# Side-chain swaps in a minibinder for nucleoid-associated protein BARBAKC583_1239

The target is nucleoid-associated protein BARBAKC583_1239.

Target sequence: MNDMTNIMKKAKEMQQKMQQIQDEMVNLKVTGTAGGGLVSITLNGQNIISEVKIDPSLIKPEESEILEDLIMAAHNEAKEKISTAMAEKTQNITAGLPIPPGFKLPFS

Starting binder sequence: GIVEELAEIFDTALRYLEQFVKYQFPDVFYRHARIVLAIAEEVMDHIDELDEEDRREFREFYRAFMKKMRKLVKKAEKKEKKQ

In silico complex, binder last:
């Protein structure tokens, strides 16, 4: 059996699985909420805000401080959700790809 | 040939890794970077199965690939420190 042939198979499988992650990332959306749903922020798979929804009760000058706080809280929740979702998808898709024990990335 | 095929696969993998850094998914980046580098190291470990011309070509590719990988790892570390 040709060891280089087996390595090529691994390389192609790796490429296919990385493409799966990229495809799922393109379509990924998560929503963070705050204030019991008064503010919601949606992030896409590029970590860009794609939607903001604000309850009309907060659209007043006197509510500006509360609105700002809820925007930050909703965004923080969305950030945690998208990080968790991507990590889970990666683990599921790459579970069959072995990493040699003790393998280290190059650092400067 | 086989070197051209491998180079295209690893170049494509580097483009995906760059996106994971750009969009700030460090766990995704580090997991995939380890897999990509491990397979590239397997090629180097069995490089004697290639003829002299292919060995020279892949070694040249491997040097450039390692420079790009180190740059991406540094970029990922820098972005984590800023958060």
């Amino acid at each position: 059996m040709n060891d280089m042939t087996n390595i090529m198979k691994k390389a192609k499988e790796m490429q296919q699985k990385m493409q799966q992650i990229q495809d799922e990332m393109v379509n990924l959306k998560v929503t963070g909420t705050a204030g019991g749903g008064l503010v919601s922020i949606t992030l896409n798979g590029q970590n860009i805000i794609s939607e903001v929804k604000i309850d009309p009760s907060l659209i007043k000058p006197e509510e500006s401080e509360i609105l700002e706080d809820l925007i930050m809280a909703a965004h923080n929740e969305a950030k945690e959700k998208i990080s968790t979702a991507m990590a889970e998808k990666t683990q599921n898709i790459t579970a069959g790809l072995p990493i040699p024990p003790g393998f280290k990335l190059p650092f400067s | 040939g086989i070197v051209e095929e491998l180079a295209e696969i690893f170049d494509t993998a580097l483009r995906y890794l760059e996106q994971f850094v750009k969009y700030q998914f460090p766990d995704v980046f580090y997991r995939h970077a380890r897999i990509v580098l491990a397979i590239a190291e397997e090629v180097m470990d069995h490089i004697d199965e290639l003829d002299e011309e292919d060995r020279r070509e892949f070694r040249e590719f491997y040097r450039a690939f390692m420079k790009k990988m180190r740059k991406l790892v540094k970029k990922a570390e820098k972005k984590e420190k800023k958060q």

None of these binders has been made or tested; all structures and binding effects are computed predictions.

## 1. Positions 6 and 17

The first variant swaps L to K at position 6 and L to Y at position 17, both in the binder's first helix. L6 rests against target M8, and L17 against target M18.

In silico, affinity falls far below that of the starting design, which stays in place. The variant cannot be placed on the target with confidence, so there are no new contacts to interpret. Leucine suits greasy methionine neighbors, and either the added charge or the bulkier ring could upset that fit.

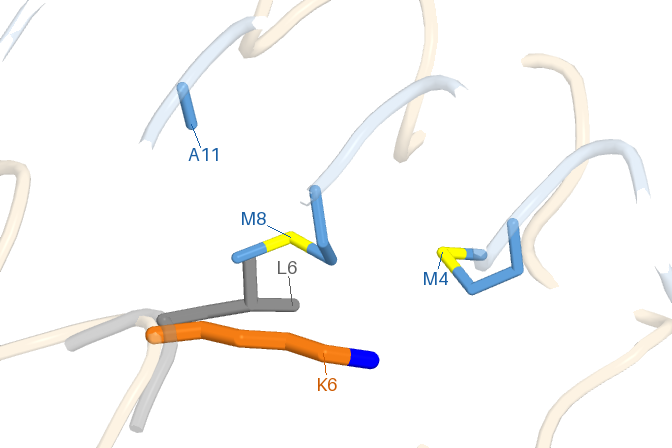
The L to K swap at binder position 6 near target M4, M8 and A11, with the old side chain gray, the new one orange and target residues blue. Here and below, any dashes link polar atoms that lie close in one sampled model; the text goes by what most predictions agree on, which may be fewer bonds.

## 2. Positions 20 and 38

Next come F to Y at position 20, in the first helix, and A to Y at position 38, in the second. F20 contacts target I21 and M25, while A38 faces target P100 and F103.

What the pair produces is tighter predicted binding, and both swaps are carried forward. Y20 keeps the old partners and adds target M18. Y38 offers the same proline and phenylalanine a broad ring in place of a methyl group. Either could improve packing, so the credit cannot be divided.

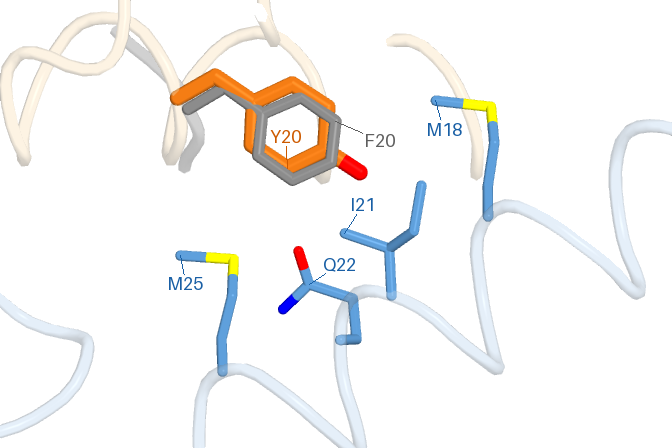
F to Y at binder position 20, with target M18, I21, Q22 and M25.

## 3. Positions 28 and 31

In the second helix, the swaps are V to T at position 28 and R to I at position 31. V28 touches target M86. R31 lies along target T90 and T94, hydrogen bonding to the latter.

These swaps render the binder about as potent as before in the prediction, and neither is kept. I31 retains only T90, while T28 keeps M86 and hydrogen bonds to T90. Threonine is shaped like valine, and its new bond may offset those lost.

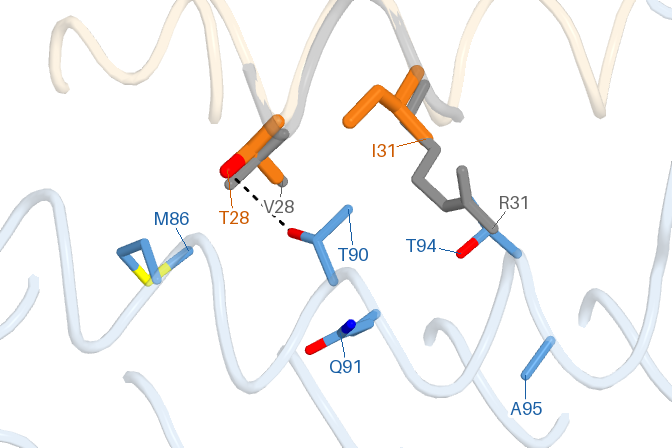
R to I at binder position 31 and V to T at position 28, with target M86, T90 and T94.

## 4. Positions 9 and 42

This variant has I to A at position 9 and E to K at position 42. I9 meets target A11, K12 and Q15. E42 touches target I7 and forms a salt bridge with target K10.

The predicted effect is weaker affinity, so both are dropped. A9 no longer reaches K12, and K42 keeps I7 but loses the salt bridge. Less packing and a positive charge near a target lysine are both plausible costs.

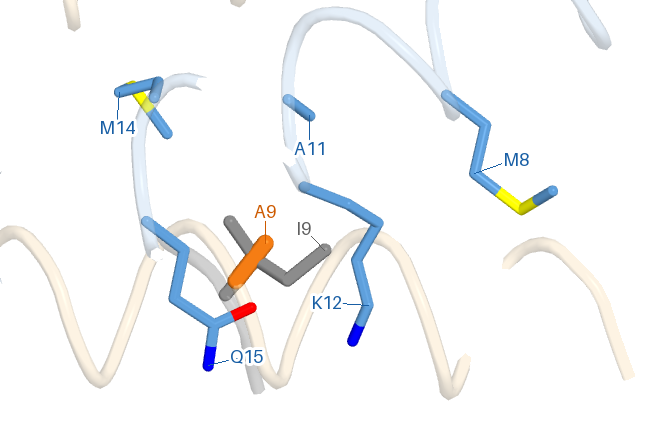
I to A at binder position 9, with target A11, K12 and Q15.

## 5. Positions 20 and 39

Here the swaps are Y to L at position 20 and I to F at position 39. Y20 spans target M18, I21 and M25; I39 sits against target K10, A11 and M14.

Computed affinity declines relative to the best design so far. L20 holds only M25. F39 adds target L97, but binder I2, F10 and A13 lose methionine contacts. Leucine may be too small for its site, or the new ring may nudge the first helix away.

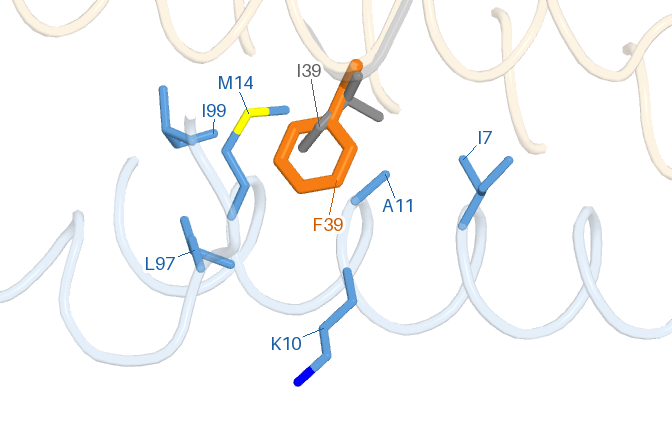
I to F at binder position 39, with target K10, A11, M14 and L97.

## 6. Positions 10 and 49

The swaps are F to Y at position 10 and E to Y at position 49. F10 touches target M14. E49 hydrogen bonds to the backbone of target M1 and M4, but sits near the like charge of target D3.

The result is essentially unaltered predicted binding, and neither is adopted. Y10 still meets M14. Y49 touches M1 and D3 without the hydrogen bonds, whose loss may be balanced by relief from charge repulsion.

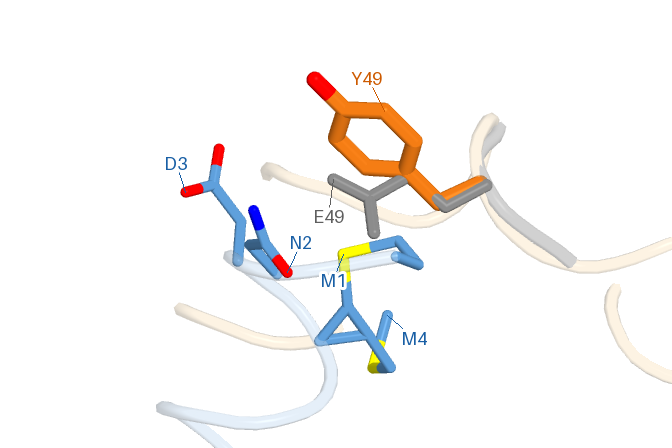
E to Y at binder position 49, with target M1, D3 and M4.

## 7. Positions 23 and 48

Now come Y to L at position 23 and D to E at position 48. Y23 touches target Q46, and its backbone hydrogen bonds to target N47. D48 has no lasting contact with the target.

The modelled binder is neither more nor less potent, so the best design so far stands. L23 preserves both interactions, and E48 also stays clear of the target. A backbone hydrogen bond needs no particular side chain, which probably explains the tolerance.

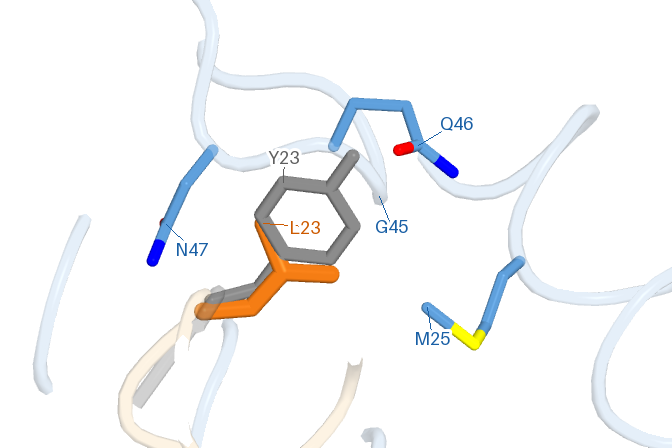
Y to L at binder position 23, with target M25, Q46 and N47.

## 8. Positions 13 and 43

This variant makes A to K at position 13 and V to I at position 43. A13 faces target M18, and V43 faces target M4.

Predicted affinity weakens sharply, and both swaps are discarded. K13 reaches target M14, Q15 and M18, hydrogen bonding to the Q15 backbone, and I43 adds target I7. However, binder F10 and L17 lose their methionine partners. A long, charged side chain may crowd this greasy seam, though the swap at 43 could contribute.

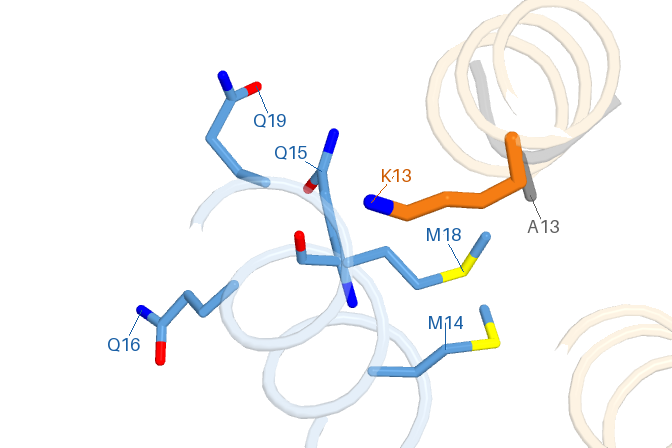
A to K at binder position 13, with target M14, Q15 and M18.

## 9. Positions 16 and 32

The swaps are Y to R at position 16 and H to F at position 32. Y16 contacts target M18, Q19 and Q22, hydrogen bonding to Q19. H32 sits among target M18, I21, T90 and T94.

In silico, affinity improves, and this variant becomes the best design so far. R16 loses Q22 but keeps M18 and the bond to Q19. F32 keeps the histidine's partners and adds target K17. A nonpolar ring plausibly suits this largely greasy pocket, but neither swap is tested alone.

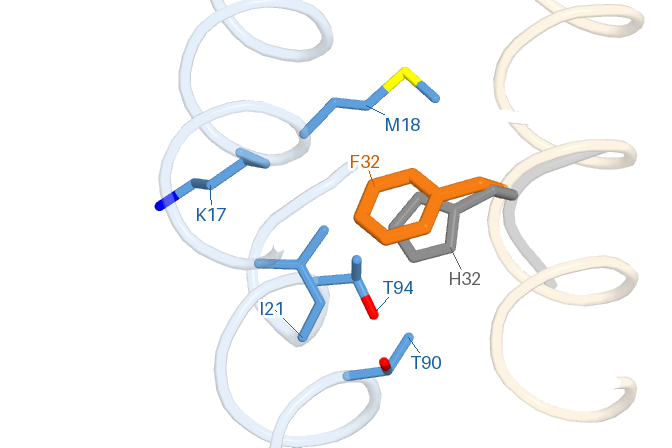
H to F at binder position 32, with target K17, M18, I21, T90 and T94.

## 10. Positions 24 and 42

Next are Q to T at position 24, in a binder loop, and E to V at position 42. Q24 only grazes target N47, while E42 touches target I7 and pairs with target K10.

The swaps produce weaker predicted binding and are set aside. T24 remains marginal, and V42 keeps I7 without the salt bridge. As in variant 4, losing that bridge accompanies a decline, suggesting that the negative charge matters.

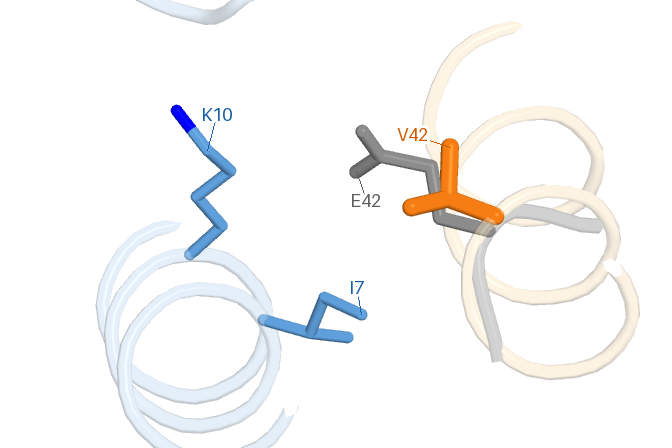
E to V at binder position 42, with target I7 and K10.

## 11. Positions 28 and 47

This variant has V to I at position 28 and I to L at position 47. V28 contacts target M86 and T90; I47 just brushes target M4.

The changes leave the binder less potent in the prediction, so V28 and I47 stay. I28 keeps both partners, and L47 has no stable target contact. Binder D27, R31 and F32 each lose an interaction with the target helix that carries T90, hinting that extra bulk at 28 displaces its neighbors.

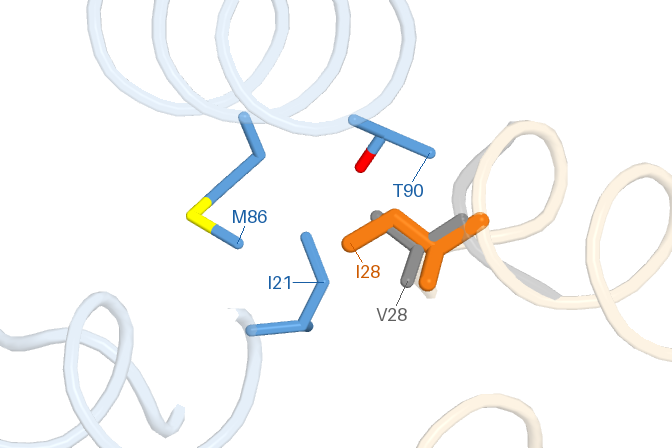
V to I at binder position 28, with target I21, M86 and T90.

## 12. Positions 25 and 34

The swaps are F to H at position 25 and R to K at position 34. From the loop, F25 contacts target M25, G45, N47, I82 and M86. R34 touches target L105 and hydrogen bonds to the backbone of target F103.

Predicted affinity stays about as it is, and neither is kept. H25 retains both methionines and hydrogen bonds to the G45 backbone. K34 loses arginine's bond but lies against target I99, F103 and L105. Each seems to trade one kind of interaction for another.

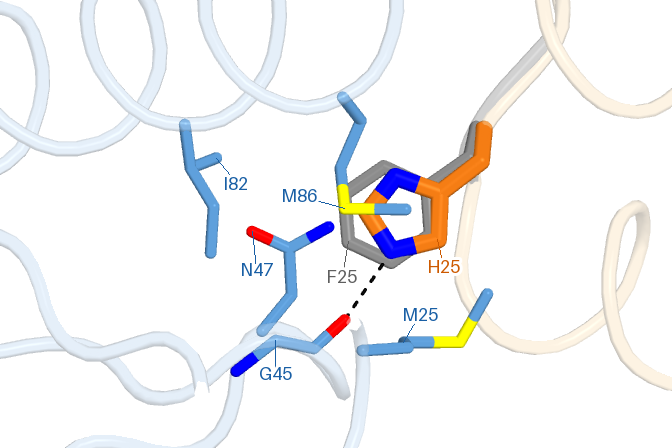
F to H at binder position 25, with target M25, G45, N47, I82 and M86.

## 13. Positions 6 and 32

Here come L to E at position 6 and F to I at position 32. L6 touches target M8, and F32 contacts target K17, M18, I21, T90 and T94.

Computed affinity is on par with the best design so far, which is retained. E6 still meets M8, and I32 keeps M18, I21 and T90. Position 32 may need nonpolar character more than a ring. Position 6 evidently tolerates a negative charge, so charge alone seems a poor explanation for variant 1.

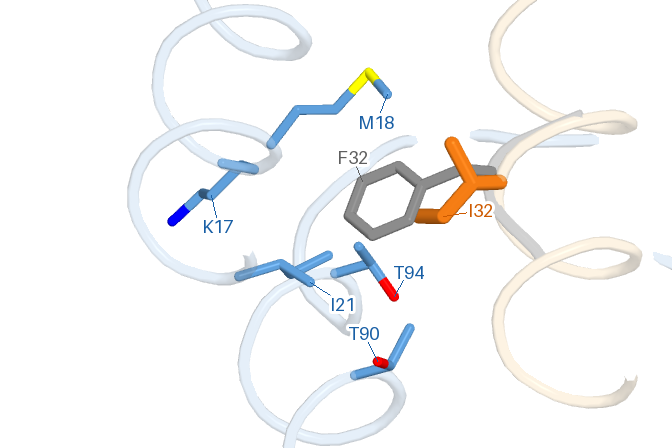
F to I at binder position 32, with target K17, M18, I21, T90 and T94.

## 14. Positions 37 and 46

The second helix receives L to V at position 37 and H to N at position 46. L37 contacts target F103, L105 and P106. H46 touches target D3 and I7, hydrogen bonding to D3.

The pair yields much the same predicted binding and is not adopted. V37 keeps all of leucine's partners, while N46 keeps only I7. The histidine's bond to D3 appears dispensable.

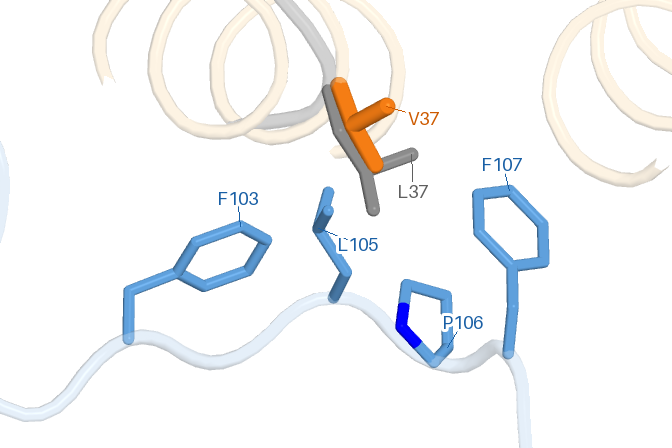
L to V at binder position 37, with target F103, L105 and P106.

## 15. Positions 5 and 49

This variant makes E to D at position 5 and E to V at position 49. E5 touches target M8 and forms a salt bridge with target K12. E49 hydrogen bonds to the target's N-terminal backbone, close to its D3.

Modelled potency neither rises nor falls appreciably, and both glutamates stay. The shorter D5 loses the bridge and scarcely reaches M8; V49 simply rests against target M4. These polar interactions may be worth little, although removing the repulsion with D3 could mask a loss.

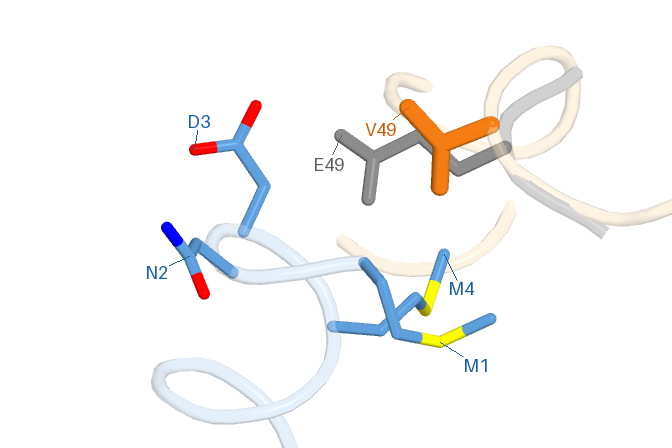
E to V at binder position 49, with target M1, D3 and M4.

## 16. Positions 13 and 35

The swaps are A to F at position 13 and I to S at position 35. A13 faces target M18, while I35 nestles among target M14, T94, L97 and I99.

Affinity is predicted to weaken, so both are dropped. S35 loses T94 and L97, probably leaving a greasy site underfilled. F13 adds target A11, M14 and Q15, but binder F10 and V36 lose M14. As in variant 8, a large residue at 13 may gain contacts at its neighbors' expense.

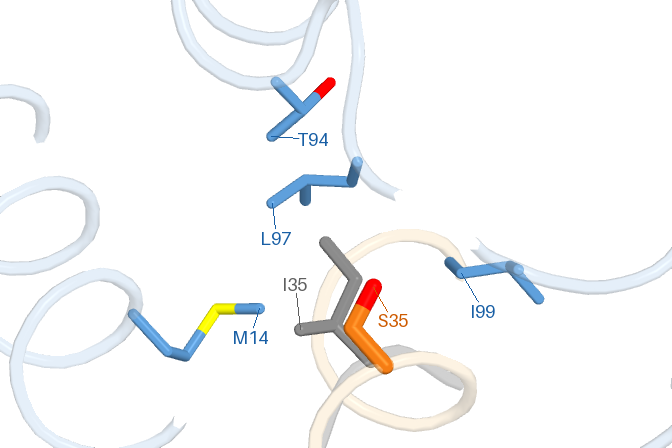
I to S at binder position 35, with target M14, T94, L97 and I99.

## 17. Positions 23 and 27

This variant pairs Y to L at position 23 with D to P at position 27. Y23 touches target M25 and Q46 and bonds through its backbone to target N47. D27 touches target A87.

In silico, affinity declines, and the pair is set aside. Both new residues keep those contacts, which therefore explain little, though binder V28 loses target T90. L23 is tolerated in variant 7, on an earlier design, so suspicion falls on proline, which may alter the start of the second helix.

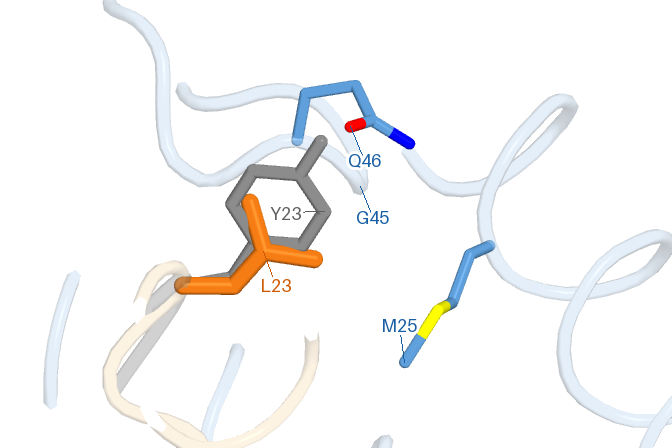
Y to L at binder position 23, with target M25, G45 and Q46.

## 18. Positions 16 and 34

Next come R to I at position 16 and R to F at position 34. R16 touches target M18 and Q19, hydrogen bonding to Q19. R34 touches target L105 and bonds to the backbone of target F103.

The outcome is weaker predicted binding, and both arginines stay. I16 and F34 make nonpolar contacts with the same residues but cannot form the hydrogen bonds. Variant 12 loses the bond at 34 without harm, so the cost may lie in losing the Q19 bond or in a poorly fitting ring at 34.

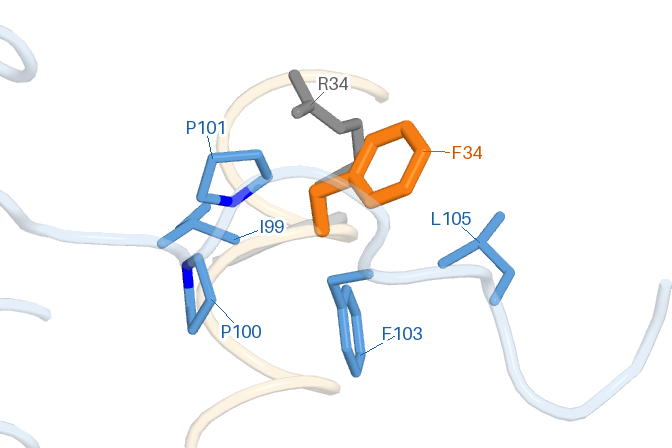
R to F at binder position 34, with target I99, F103 and L105.

## 19. Positions 28 and 31

The swaps are V to L at position 28 and R to Q at position 31. V28 contacts target M86 and T90. R31 lies along target T90 and T94, hydrogen bonding to T94.

They render the binder less potent in the prediction and are not kept. L28 trades M86 for target I21, Q31 retains only T90, and binder F32 loses T90. Variant 3 tolerates losing R31, while variant 11 also enlarges position 28 and declines, so crowding at 28 is a plausible cause.

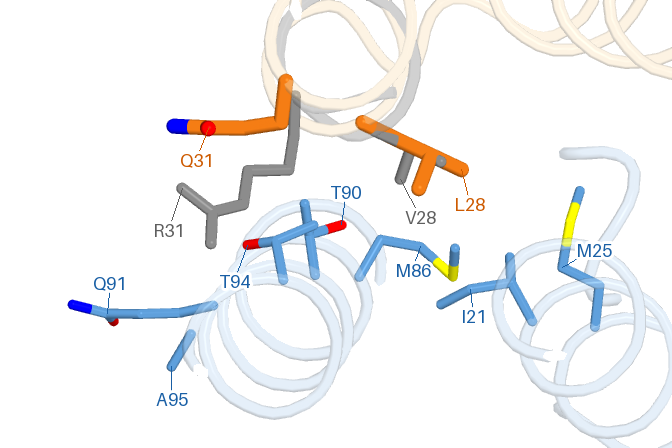
R to Q at binder position 31 and V to L at position 28, with target I21, M86, T90 and T94.

## The best design

Variant 9 is the best overall, with a confidently modelled interface and far better predicted binding than the start. It carries F to Y at position 20, A to Y at position 38, Y to R at position 16 and H to F at position 32.

Final binder sequence: GIVEELAEIFDTALRRLEQYVKYQFPDVFYRFARIVLYIAEEVMDHIDELDEEDRREFREFYRAFMKKMRKLVKKAEKKEKKQ

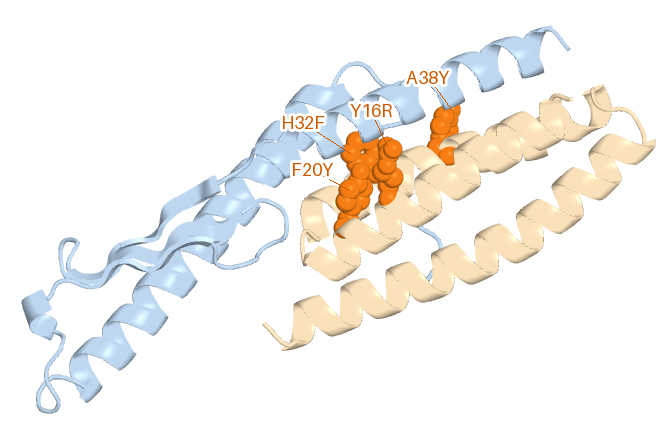
The whole final complex, with the target pale blue, the binder pale orange and side chains that differ from the start as orange spheres.

## What this target wants from a binder

The predictions favor nonpolar coverage of the target's methionine-rich first helix and its C-terminal loop. On the binder, that means an aromatic residue at 20 against target M18, I21 and M25, phenylalanine or isoleucine at 32, and isoleucine at 35 and 39. Tyrosine at 38 against target P100 and F103 belongs to a favored pair. Since every swap comes with a partner, these individual preferences remain inferences.

The favored polar residues are glutamate at binder position 42, opposite target K10, and a hydrogen-bonding side chain such as arginine at 16, near target Q19. Binder positions 5, 23, 25, 37, 46 and 49 appear more forgiving.

The predictions argue against large side chains at binder position 13, anything bigger than valine or threonine at 28, and proline at 27. They also caution against shrinking position 9 and against combining lysine at 6 with tyrosine at 17. An added contact seems to help little when it costs neighboring residues theirs.